Redesigning a two-helix grip on a cullin-family helical surface

The target is a Cullin family profile domain-containing protein from a eukaryote, and the binder is a minibinder of 83 residues.

Target sequence: MDEEKDKDMVSSLLEFKASLDSILEESFSKNEAFCNTIKDSFEHLINLRQNRPAELIAKFLDEKLRDGNKGTSEEELEGTLDKVLVLFKFIQGKDVFEAFYKKDLAKRLLLGKSASIDAEKSMISKLKTECGS

Starting binder sequence: NKHLDRLLRRYDDAAAKLLRRVEANAGGSDEDREEVRDYYDFPRRIRIGLLEALGTEALEIFGDEALARRFFREAAADARKLN

Predicted structure:
């Protein structure tokens, strides 16, 4: 699977998850069984390719944090970081994601390719909060 | 009621968009076609849950027994399509 098709797939998963969340919010009953079904089914869906989604999501995040994305507002970029964190919560290969993220972060900073240092700090903070420190 | 049917349509549209992307990205191998097939099961499980929730809302919030029965029948039909 080429890299561009893989990134389109991450975007499609994000759009689908956003649609599910919107439908749940507009539901009158706030049905707990439906909410649990969404969580279970989306978790299985995203993990169909084992550890591949961890790598794909890390690569998607790297592209969004690189200087080629400087035209994106800080607000839009921050929203993207939040969406990536949602996917991170569901993936089974969290250690794989972290390995790619750390490598890509170091590369972005050493080569001066980061789109936003504030966004880099924000993502580190979000991951520390999710992982406990 | 029109709101409940609109929610179902929005789900179906979102699921169809995802499945079209999955199919567009799939290779021609038997393994890739099996992966696409697996991508159908989980959106179908979500649809069953949505239909049951909508049936409950139709009955308990709106008192619409006919609409509730329609949603529950659709959920049962979807359940028969699972492996």
């Amino acid at each position: 699977m080429d890299e561009e098709k893989d990134k389109d797939m991450v975007s499609s998963l994000l759009e689908f998850k956003a649609s599910l969340d919107s439908i749940l919010e507009e539901s009158f009953s706030k049905n707990e069984a439906f909410c649990n079904t969404i969580k279970d089914s989306f978790e299985h869906l995203i993990n169909l390719r084992q550890n591949r989604p961890a790598e794909l999501i890390a690569k998607f995040l790297d592209e969004k944090l690189r200087d080629g994305n400087k035209g994106t507002s800080e607000e839009e970029l921050e929203g993207t970081l939040d969406k990536v964190l949602v996917l991170f919560k569901f993936i089974q290969g969290k250690d794989v994601f972290e390995a790619f993220y750390k490598k890509d972060l170091a590369k972005r900073l050493l080569l001066g390719k980061s789109a936003s240092i504030d966004a880099e700090k924000s993502m580190i903070s979000k991951l520390k909060t999710e992982c406990g420190s | 009621n029109k709101h409940l049917d609109r929610l179902l349509r929005r789900y179906d549209d979102a699921a169809a968009k995802l499945l079209r992307r999955v199919e567009a990205n799939a290779g021609g191998s038997d393994e890739d076609r099996e992966e696409v097939r697996d991508y159908y099961d989980f959106p179908r499980r979500i649809r069953i849950g949505l239909l049951e929730a909508l049936g409950t809302e139709a009955l308990e919030i709106f008192g619409d027994e006919a609409l509730a029965r329609r949603f529950f029948r659709e959920a049962a039909a979807d359940a028969r399509k699972l492996n």

Every structure and every outcome described here was computed, with the effect of each sequence change inferred from a structure prediction model and not measured in a laboratory.

The first variant carried two mutations in the binder's second helix, E57P and F62L. Glu57 was a polar anchor: its side chain hydrogen-bonded to Ser27 and Ser29 of the target and to the backbone of Phe28 and Ser29. Phe62, further along the same helix, lay against the target's Phe28. The consequence of the pair was predicted to be much weaker binding than that of the incumbent, the best design so far, which therefore stayed unchanged. The model gave no reliable placement for the new residues, so their contacts cannot be described. Proline has no side-chain group for hydrogen bonding and fits poorly within a helix, which probably hurt, but the share due to F62L cannot be separated.

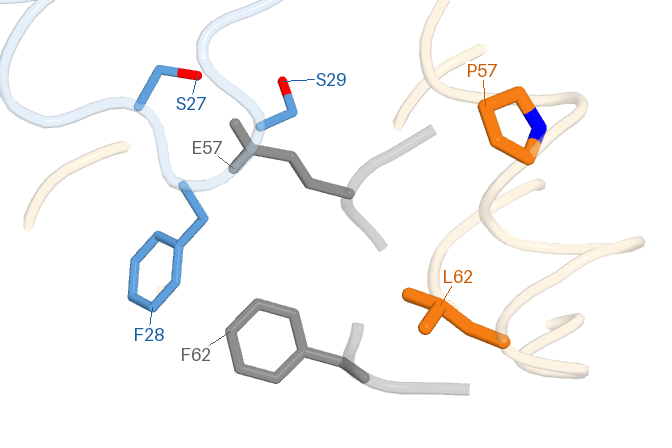
Close-up of E57P and F62L, with the variant laid onto the earlier design's pose and target residues Ser27, Phe28 and Ser29 drawn; the old side chains are gray, the new ones orange and the target's residues blue. These views use one predicted model apiece and draw its polar contacts as dashes; a bond that most other predictions lack is treated as absent in the text.

The next variant combined R21V in the first helix with I46M in the second. Arg21 rested against the target's Asp8, Met9 and Ser12 and formed a salt bridge with Asp8. Ile46 was buried against Phe16, Leu20, Ile38 and Ser41. The reading here was a probable loss in predicted affinity, and the incumbent was kept. Val21 still touched the same three residues, but without the salt bridge, while Met46 reached the same four residues as the isoleucine had. Glu57 also lost its hydrogen bond to the backbone of Phe28. The missing charge pair is a likely contributor, since valine cannot replace it, though the two mutations were never tested apart.

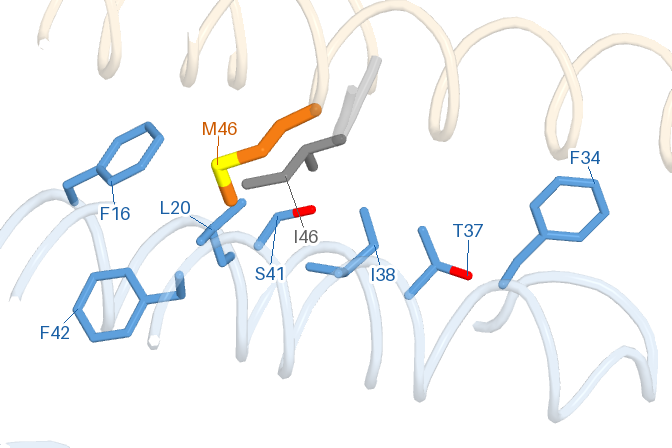
Close-up of I46M, with target residues Phe16, Leu20, Phe34, Thr37, Ile38, Ser41 and Phe42 drawn.

Y11N and R45A came next. Tyr11, in the first helix, laid its aromatic ring against the target's Phe16, Leu20 and Ile23. Arg45, in the second, made only slight contact with Thr37 and Ser41. It seemed that this variant would bind the target far less strongly than the incumbent, by prediction, and neither mutation was carried forward. The interface was not modelled with enough confidence to list new contacts. Asparagine is small and polar, a poor substitute for an aromatic ring among nonpolar side chains, so Y11N may account for much of the damage; the pairing leaves that unproven.

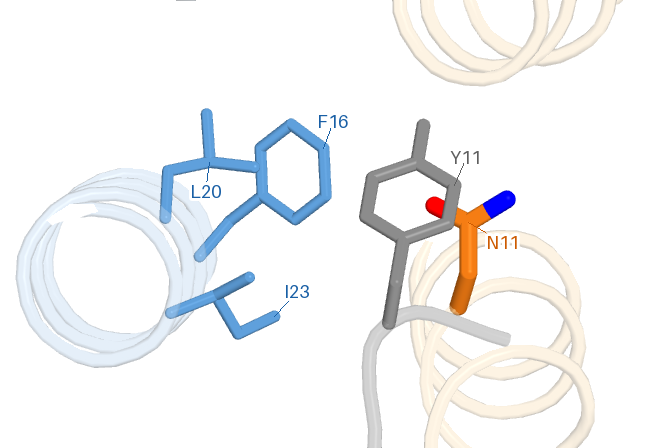
Close-up of Y11N, laid onto the earlier design's pose, with target residues Phe16, Leu20 and Ile23 drawn.

A single mutation followed, A53V. Ala53 sat in the second helix, where its small side chain met the target's Asn31 and Phe34. The A53V variant was neither a gain nor a loss in predicted binding, and the incumbent remained in place. Val53 touched the same two residues. Both side chains are small and nonpolar, which probably explains why the exchange made so little difference.

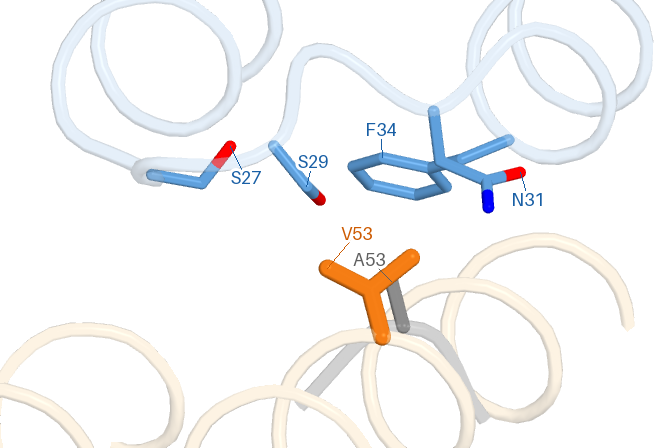
Close-up of A53V, with target residues Ser27, Ser29, Asn31 and Phe34 drawn.

The variant after that returned to the buried position in the second helix with I46F. The incumbent's Ile46 was still packed among Phe16, Leu20, Ile38 and Ser41 of the target. The consequence of the mutation was predicted to be a severe weakening of binding, and it was dropped. No trustworthy set of contacts emerged for Phe46. Phenylalanine is as nonpolar as this site would seem to want, so its larger size is the likelier problem.

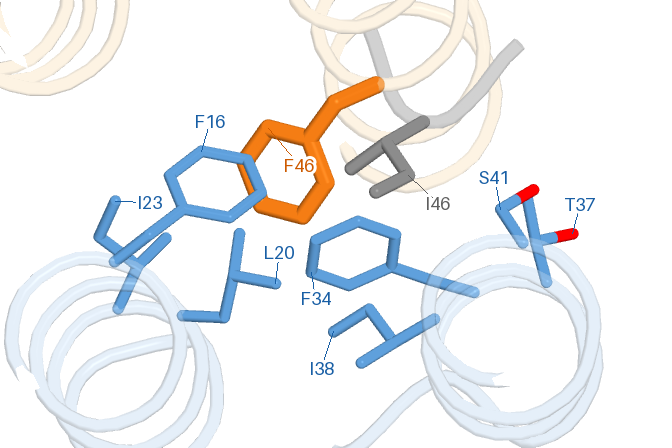
Close-up of I46F, laid onto the earlier design's pose, with target residues Phe16, Leu20, Ile23, Phe34, Thr37, Ile38 and Ser41 drawn.

F42L changed a residue one helical turn before Ile46. Phe42 lay against the target's Ser41, His44 and Leu45. The reading was a probable loss in affinity, as predicted, and the phenylalanine stayed. Leu42 kept Ser41 and Leu45, gave up His44 and picked up Phe16. Elsewhere, Arg21 lost its salt bridge with Asp8 and Glu57 its hydrogen bond to Ser27. Leucine is nonpolar but lacks an aromatic ring, and the lost contact with His44 may reflect that; the distant polar losses may matter as much.

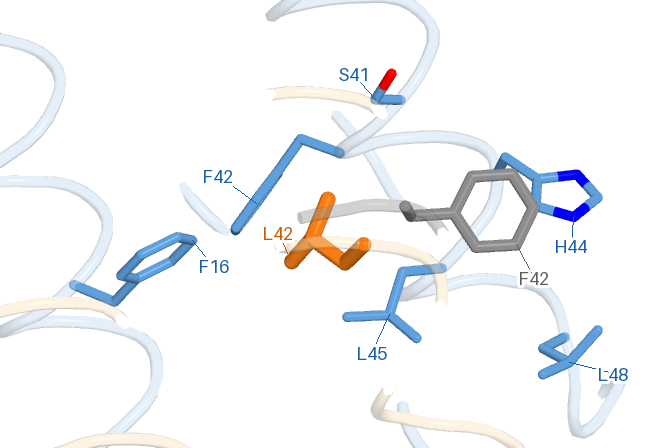
Close-up of F42L, with target residues Phe16, Ser41, Phe42, His44, Leu45 and Leu48 drawn.

Two alanines of the first helix were then replaced together, in A15I and A24D. Ala15 lightly brushed the target's Phe16, and Ala24 had an equally slight contact with Lys5. It seemed, on the model's evidence, that this variant would bind less strongly than the incumbent, which was retained. Yet Ile15 now packed against Phe16, and Leu4 of the binder gained a contact with Phe28. Asp24 came no closer to Lys5 than the alanine had, despite its opposite charge. The listed contacts do not explain the loss.

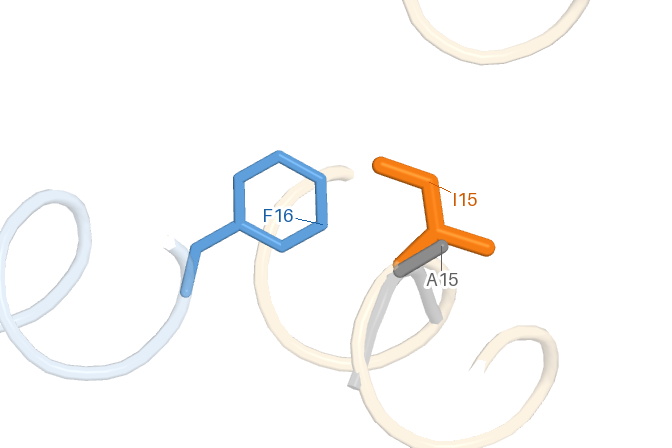
Close-up of A15I, with target residue Phe16 drawn.

The next variant joined H3F, near the start of the first helix, to I46L. His3 made slight contact with Glu26 and Phe28 of the target, while Ile46 held its buried place against Phe16, Leu20, Ile38 and Ser41. The H3F and I46L variant was a drop, predicted to bind far worse, and the incumbent stood. Neither new side chain could be placed with confidence. Leucine has the same size and polarity as isoleucine but a different branching, so shape may matter at position 46; H3F could equally have contributed.

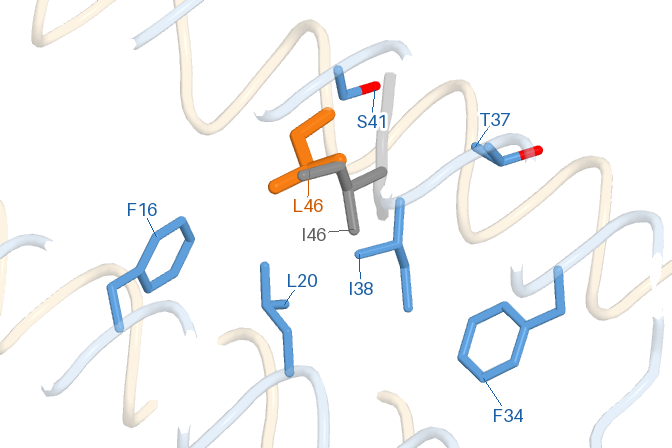
Close-up of I46L, with target residues Phe16, Leu20, Phe34, Thr37, Ile38 and Ser41 drawn.

R10Y and E35A altered two charged residues at once. Arg10, in the first helix, hydrogen-bonded to the target's Ser22 and formed a salt bridge with Glu26. Glu35, in the second helix, packed against Arg49 and paired with its charge. The consequence was predicted to be a large loss of binding strength, so both original residues were kept. The new contacts could not be resolved. Neither tyrosine nor alanine carries a charge, so both salt bridges would have been forfeited, a plausible cause that does not say which loss weighed more.

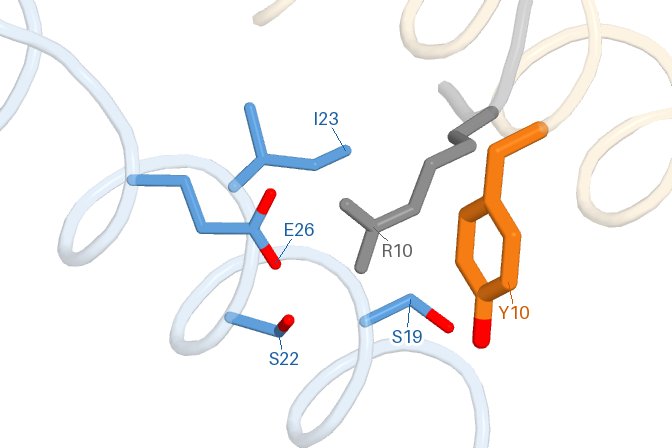
Close-up of R10Y, laid onto the earlier design's pose, with target residues Ser19, Ser22, Ile23 and Glu26 drawn.

R45Q tested the lightly engaged arginine of the second helix by itself. Arg45 grazed Thr37 and Ser41 of the target. The reading was a probable loss in predicted affinity, and the mutation was not adopted. Gln45 kept only a slight contact with Ser41. Other parts of the interface changed too: Arg21 lost its salt bridge with Asp8, Phe42 its contact with Ser41, and Glu57 its hydrogen bond to Ser27. Glutamine is polar but uncharged and shorter than arginine, which may explain the lost reach to Thr37, though not clearly the changes farther away.

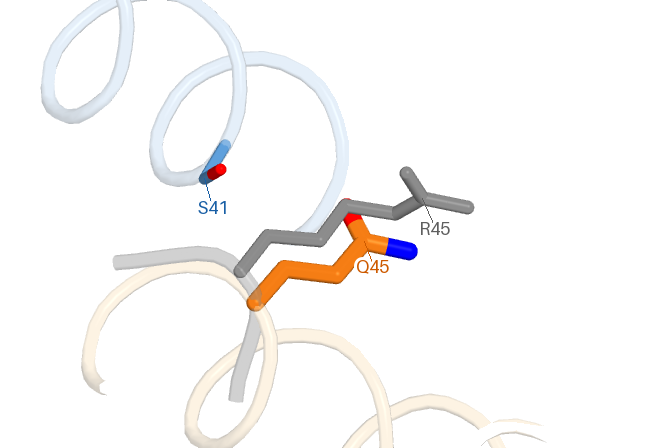
Close-up of R45Q, with target residue Ser41 drawn.

G49Y placed a large side chain where there had been none. Gly49, in the second helix, made only slight contact with the target's Phe34. It seemed that the variant would bind less strongly than the incumbent, according to the prediction, and the glycine was retained. Tyr49 packed against Phe34 and Thr37, and the binder's Leu50, Ala53 and Leu54 all gained contact with Phe28. Against this, Ile46 lost Leu20, and Glu57 lost its hydrogen bonds to Ser27 and to the backbone of Phe28. The bulky ring probably bought its new contacts at the expense of older ones.

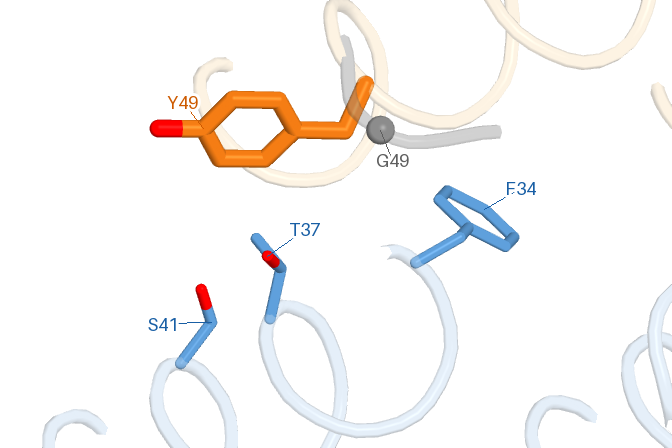
Close-up of G49Y, with target residues Phe34, Thr37 and Ser41 drawn.

Position 42 was revisited with F42I. In the incumbent, Phe42 still packed against Ser41, His44 and Leu45. The F42I variant was a keeper, predicted to bind the target better, and it became the new incumbent. Ile42 held all three contacts and added Leu48, while Leu7, Leu50 and Ala53 of the binder each gained contact with Phe28. There were costs: Tyr11 no longer touched Ile23, and Glu57 lost hydrogen bonds to Ser27 and to the backbone of Phe28. The compact, branched nonpolar side chain seems to suit this site, probably enough to outweigh those losses.

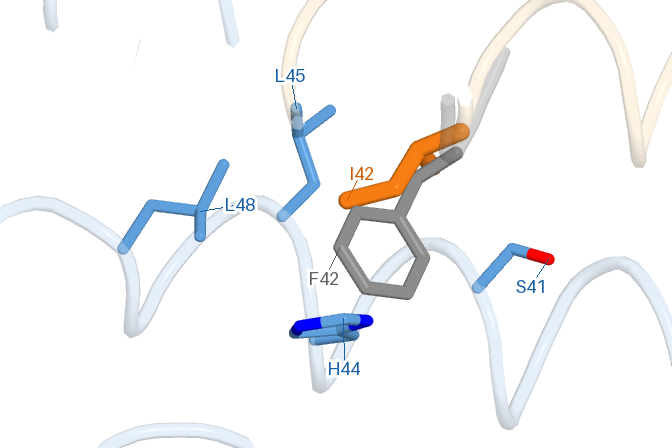
Close-up of F42I, with target residues Ser41, His44, Leu45 and Leu48 drawn.

I46P was then tried in the design carrying Ile42. Ile46 now packed against the target's Phe16, Leu20 and Ser41. The consequence of the mutation was predicted to be far weaker binding, and Ile46 was kept. Pro46 retained only Ser41, and the whole binder shifted in its modelled pose. His3 and Glu57 gained polar contacts, but Leu7 lost Phe28, Glu35 lost its packing on Arg49, and Asp38 lost Leu48. Proline disfavors the interior of a helix, which probably explains a disturbance reaching so far beyond one side chain.

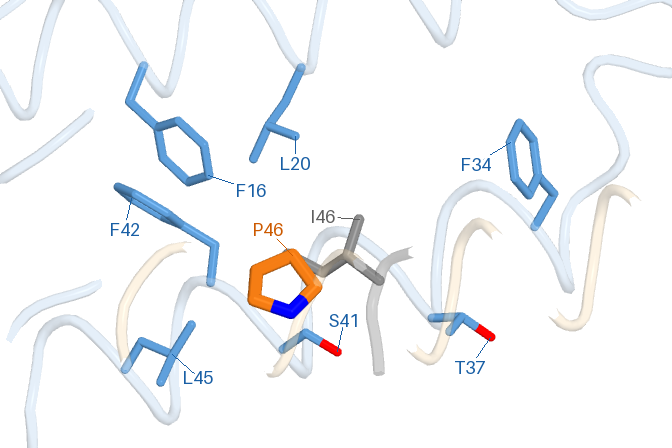
Close-up of I46P, with target residues Phe16, Leu20, Phe34, Thr37, Ser41, Phe42 and Leu45 drawn.

The following variant combined R10K with E65P. Arg10 hydrogen-bonded to the target's Ser22, packed against Ile23 and formed a salt bridge with Glu26. Glu65, in the binder's third helix, had no steady contact with the target. The reading was a probable gain in predicted affinity, and both mutations were carried forward into a new incumbent. Lys10 reproduced every contact of the arginine, as its matching positive charge would allow, and Pro65 still touched nothing on the target. Leu7 gained Glu26, and Tyr11 regained Ile23. Nothing here shows which mutation brought the improvement.

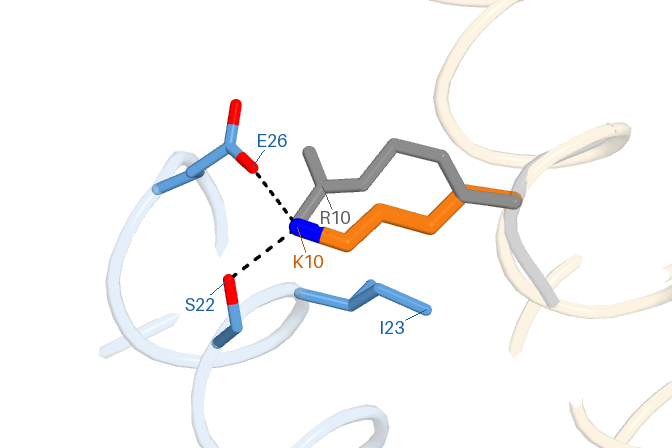
Close-up of R10K, with target residues Ser22, Ile23 and Glu26 drawn.

V22W enlarged a residue at the edge of the first helix's contacts. Val22 made only slight contact with the target's Met9. It seemed that the variant would bind less strongly than the incumbent, in the model's estimate, and it was set aside. Trp22 spread over Met9, Leu13, Leu45 and Leu48, a considerable nonpolar gain. However, Leu18 lost Leu45, and Arg21 lost both its contact with Met9 and its salt bridge with Asp8. The large ring system probably crowded out neighbors already well placed.

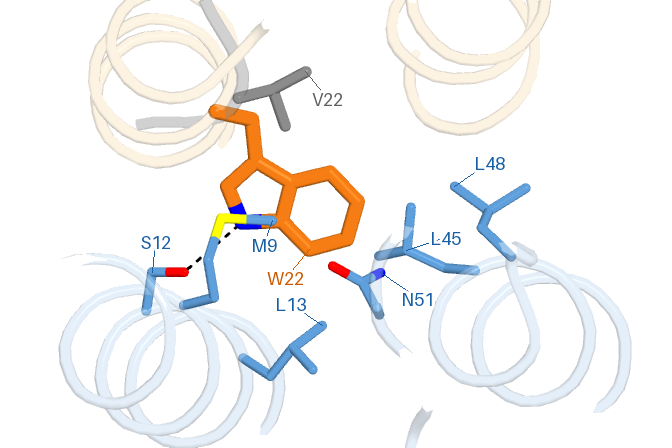
Close-up of V22W, with target residues Met9, Ser12, Leu13, Leu45, Leu48 and Asn51 drawn.

R6E and I42V were made together. Arg6, in the first helix, formed a salt bridge with the target's Glu26, and Ile42 packed against Ser41, His44 and Leu45. The R6E and I42V variant was a drop, predicted to bind worse, and the incumbent was left as it stood. Glu6 had no steady contact, while Val42 kept all three of its partners. Val22 gained Met9, but Glu35 lost Leu48 and its hydrogen bond to the backbone of Arg49. Placing a negative charge near Glu26 is a likely penalty, although the smaller valine may have added to it.

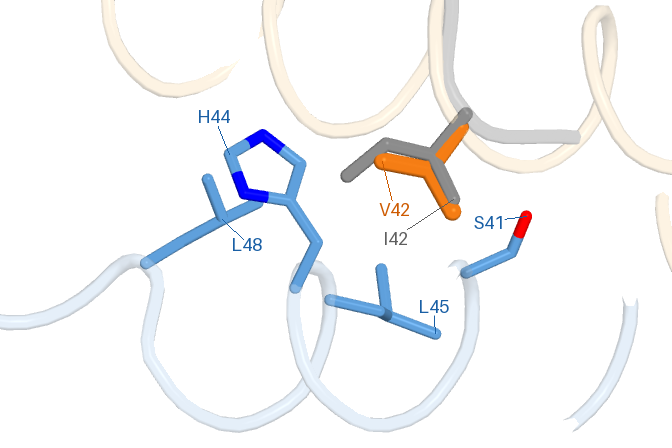
Close-up of I42V, with target residues Ser41, His44, Leu45 and Leu48 drawn.

The best design overall was therefore the one carrying F42I, R10K and E65P, predicted to bind far better than the starting design.

Final binder sequence: NKHLDRLLRKYDDAAAKLLRRVEANAGGSDEDREEVRDYYDIPRRIRIGLLEALGTEALEIFGDPALARRFFREAAADARKLN

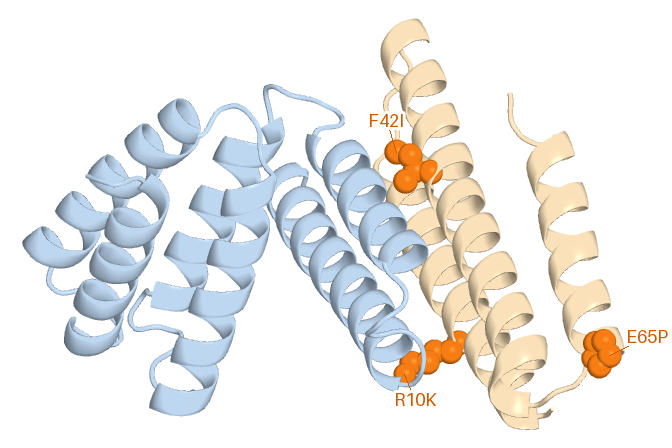
The whole final complex, with the target in pale blue, the binder in pale orange and the side chains that differ from the start shown as orange spheres.

Taken together, the predictions favor a binder that lays two helices on this target, with a nonpolar center and charged residues matched around it. At the center, position 46 favors isoleucine: phenylalanine and proline each did badly alone, and leucine and methionine did no better in company with other mutations. Position 42 favors isoleucine over phenylalanine and leucine, with valine less certain because it was tested beside R6E. Position 11 probably needs its aromatic tyrosine to meet Phe16, Leu20 and Ile23. Position 53 accepts either alanine or valine.

Around that center, the target's acidic residues call for basic partners: Lys10 and probably Arg6 for Glu26, Arg21 for Asp8, and Lys17 for Glu15, the last seen in the model but never varied. Arg45 is also favored over glutamine. The target's Arg49 calls for acid, supplied by Glu35 and Asp32, though only Glu35 was changed, and only alongside R10Y. Glu57 is best left as it is, at least in preference to proline.

The predictions advise against proline inside the contacting helices, against reversing or removing matched charges, and against large aromatic side chains at positions 22 and 49. Those last two made new contacts and still fared worse, a reminder that a added contact is worth only what it leaves undisturbed.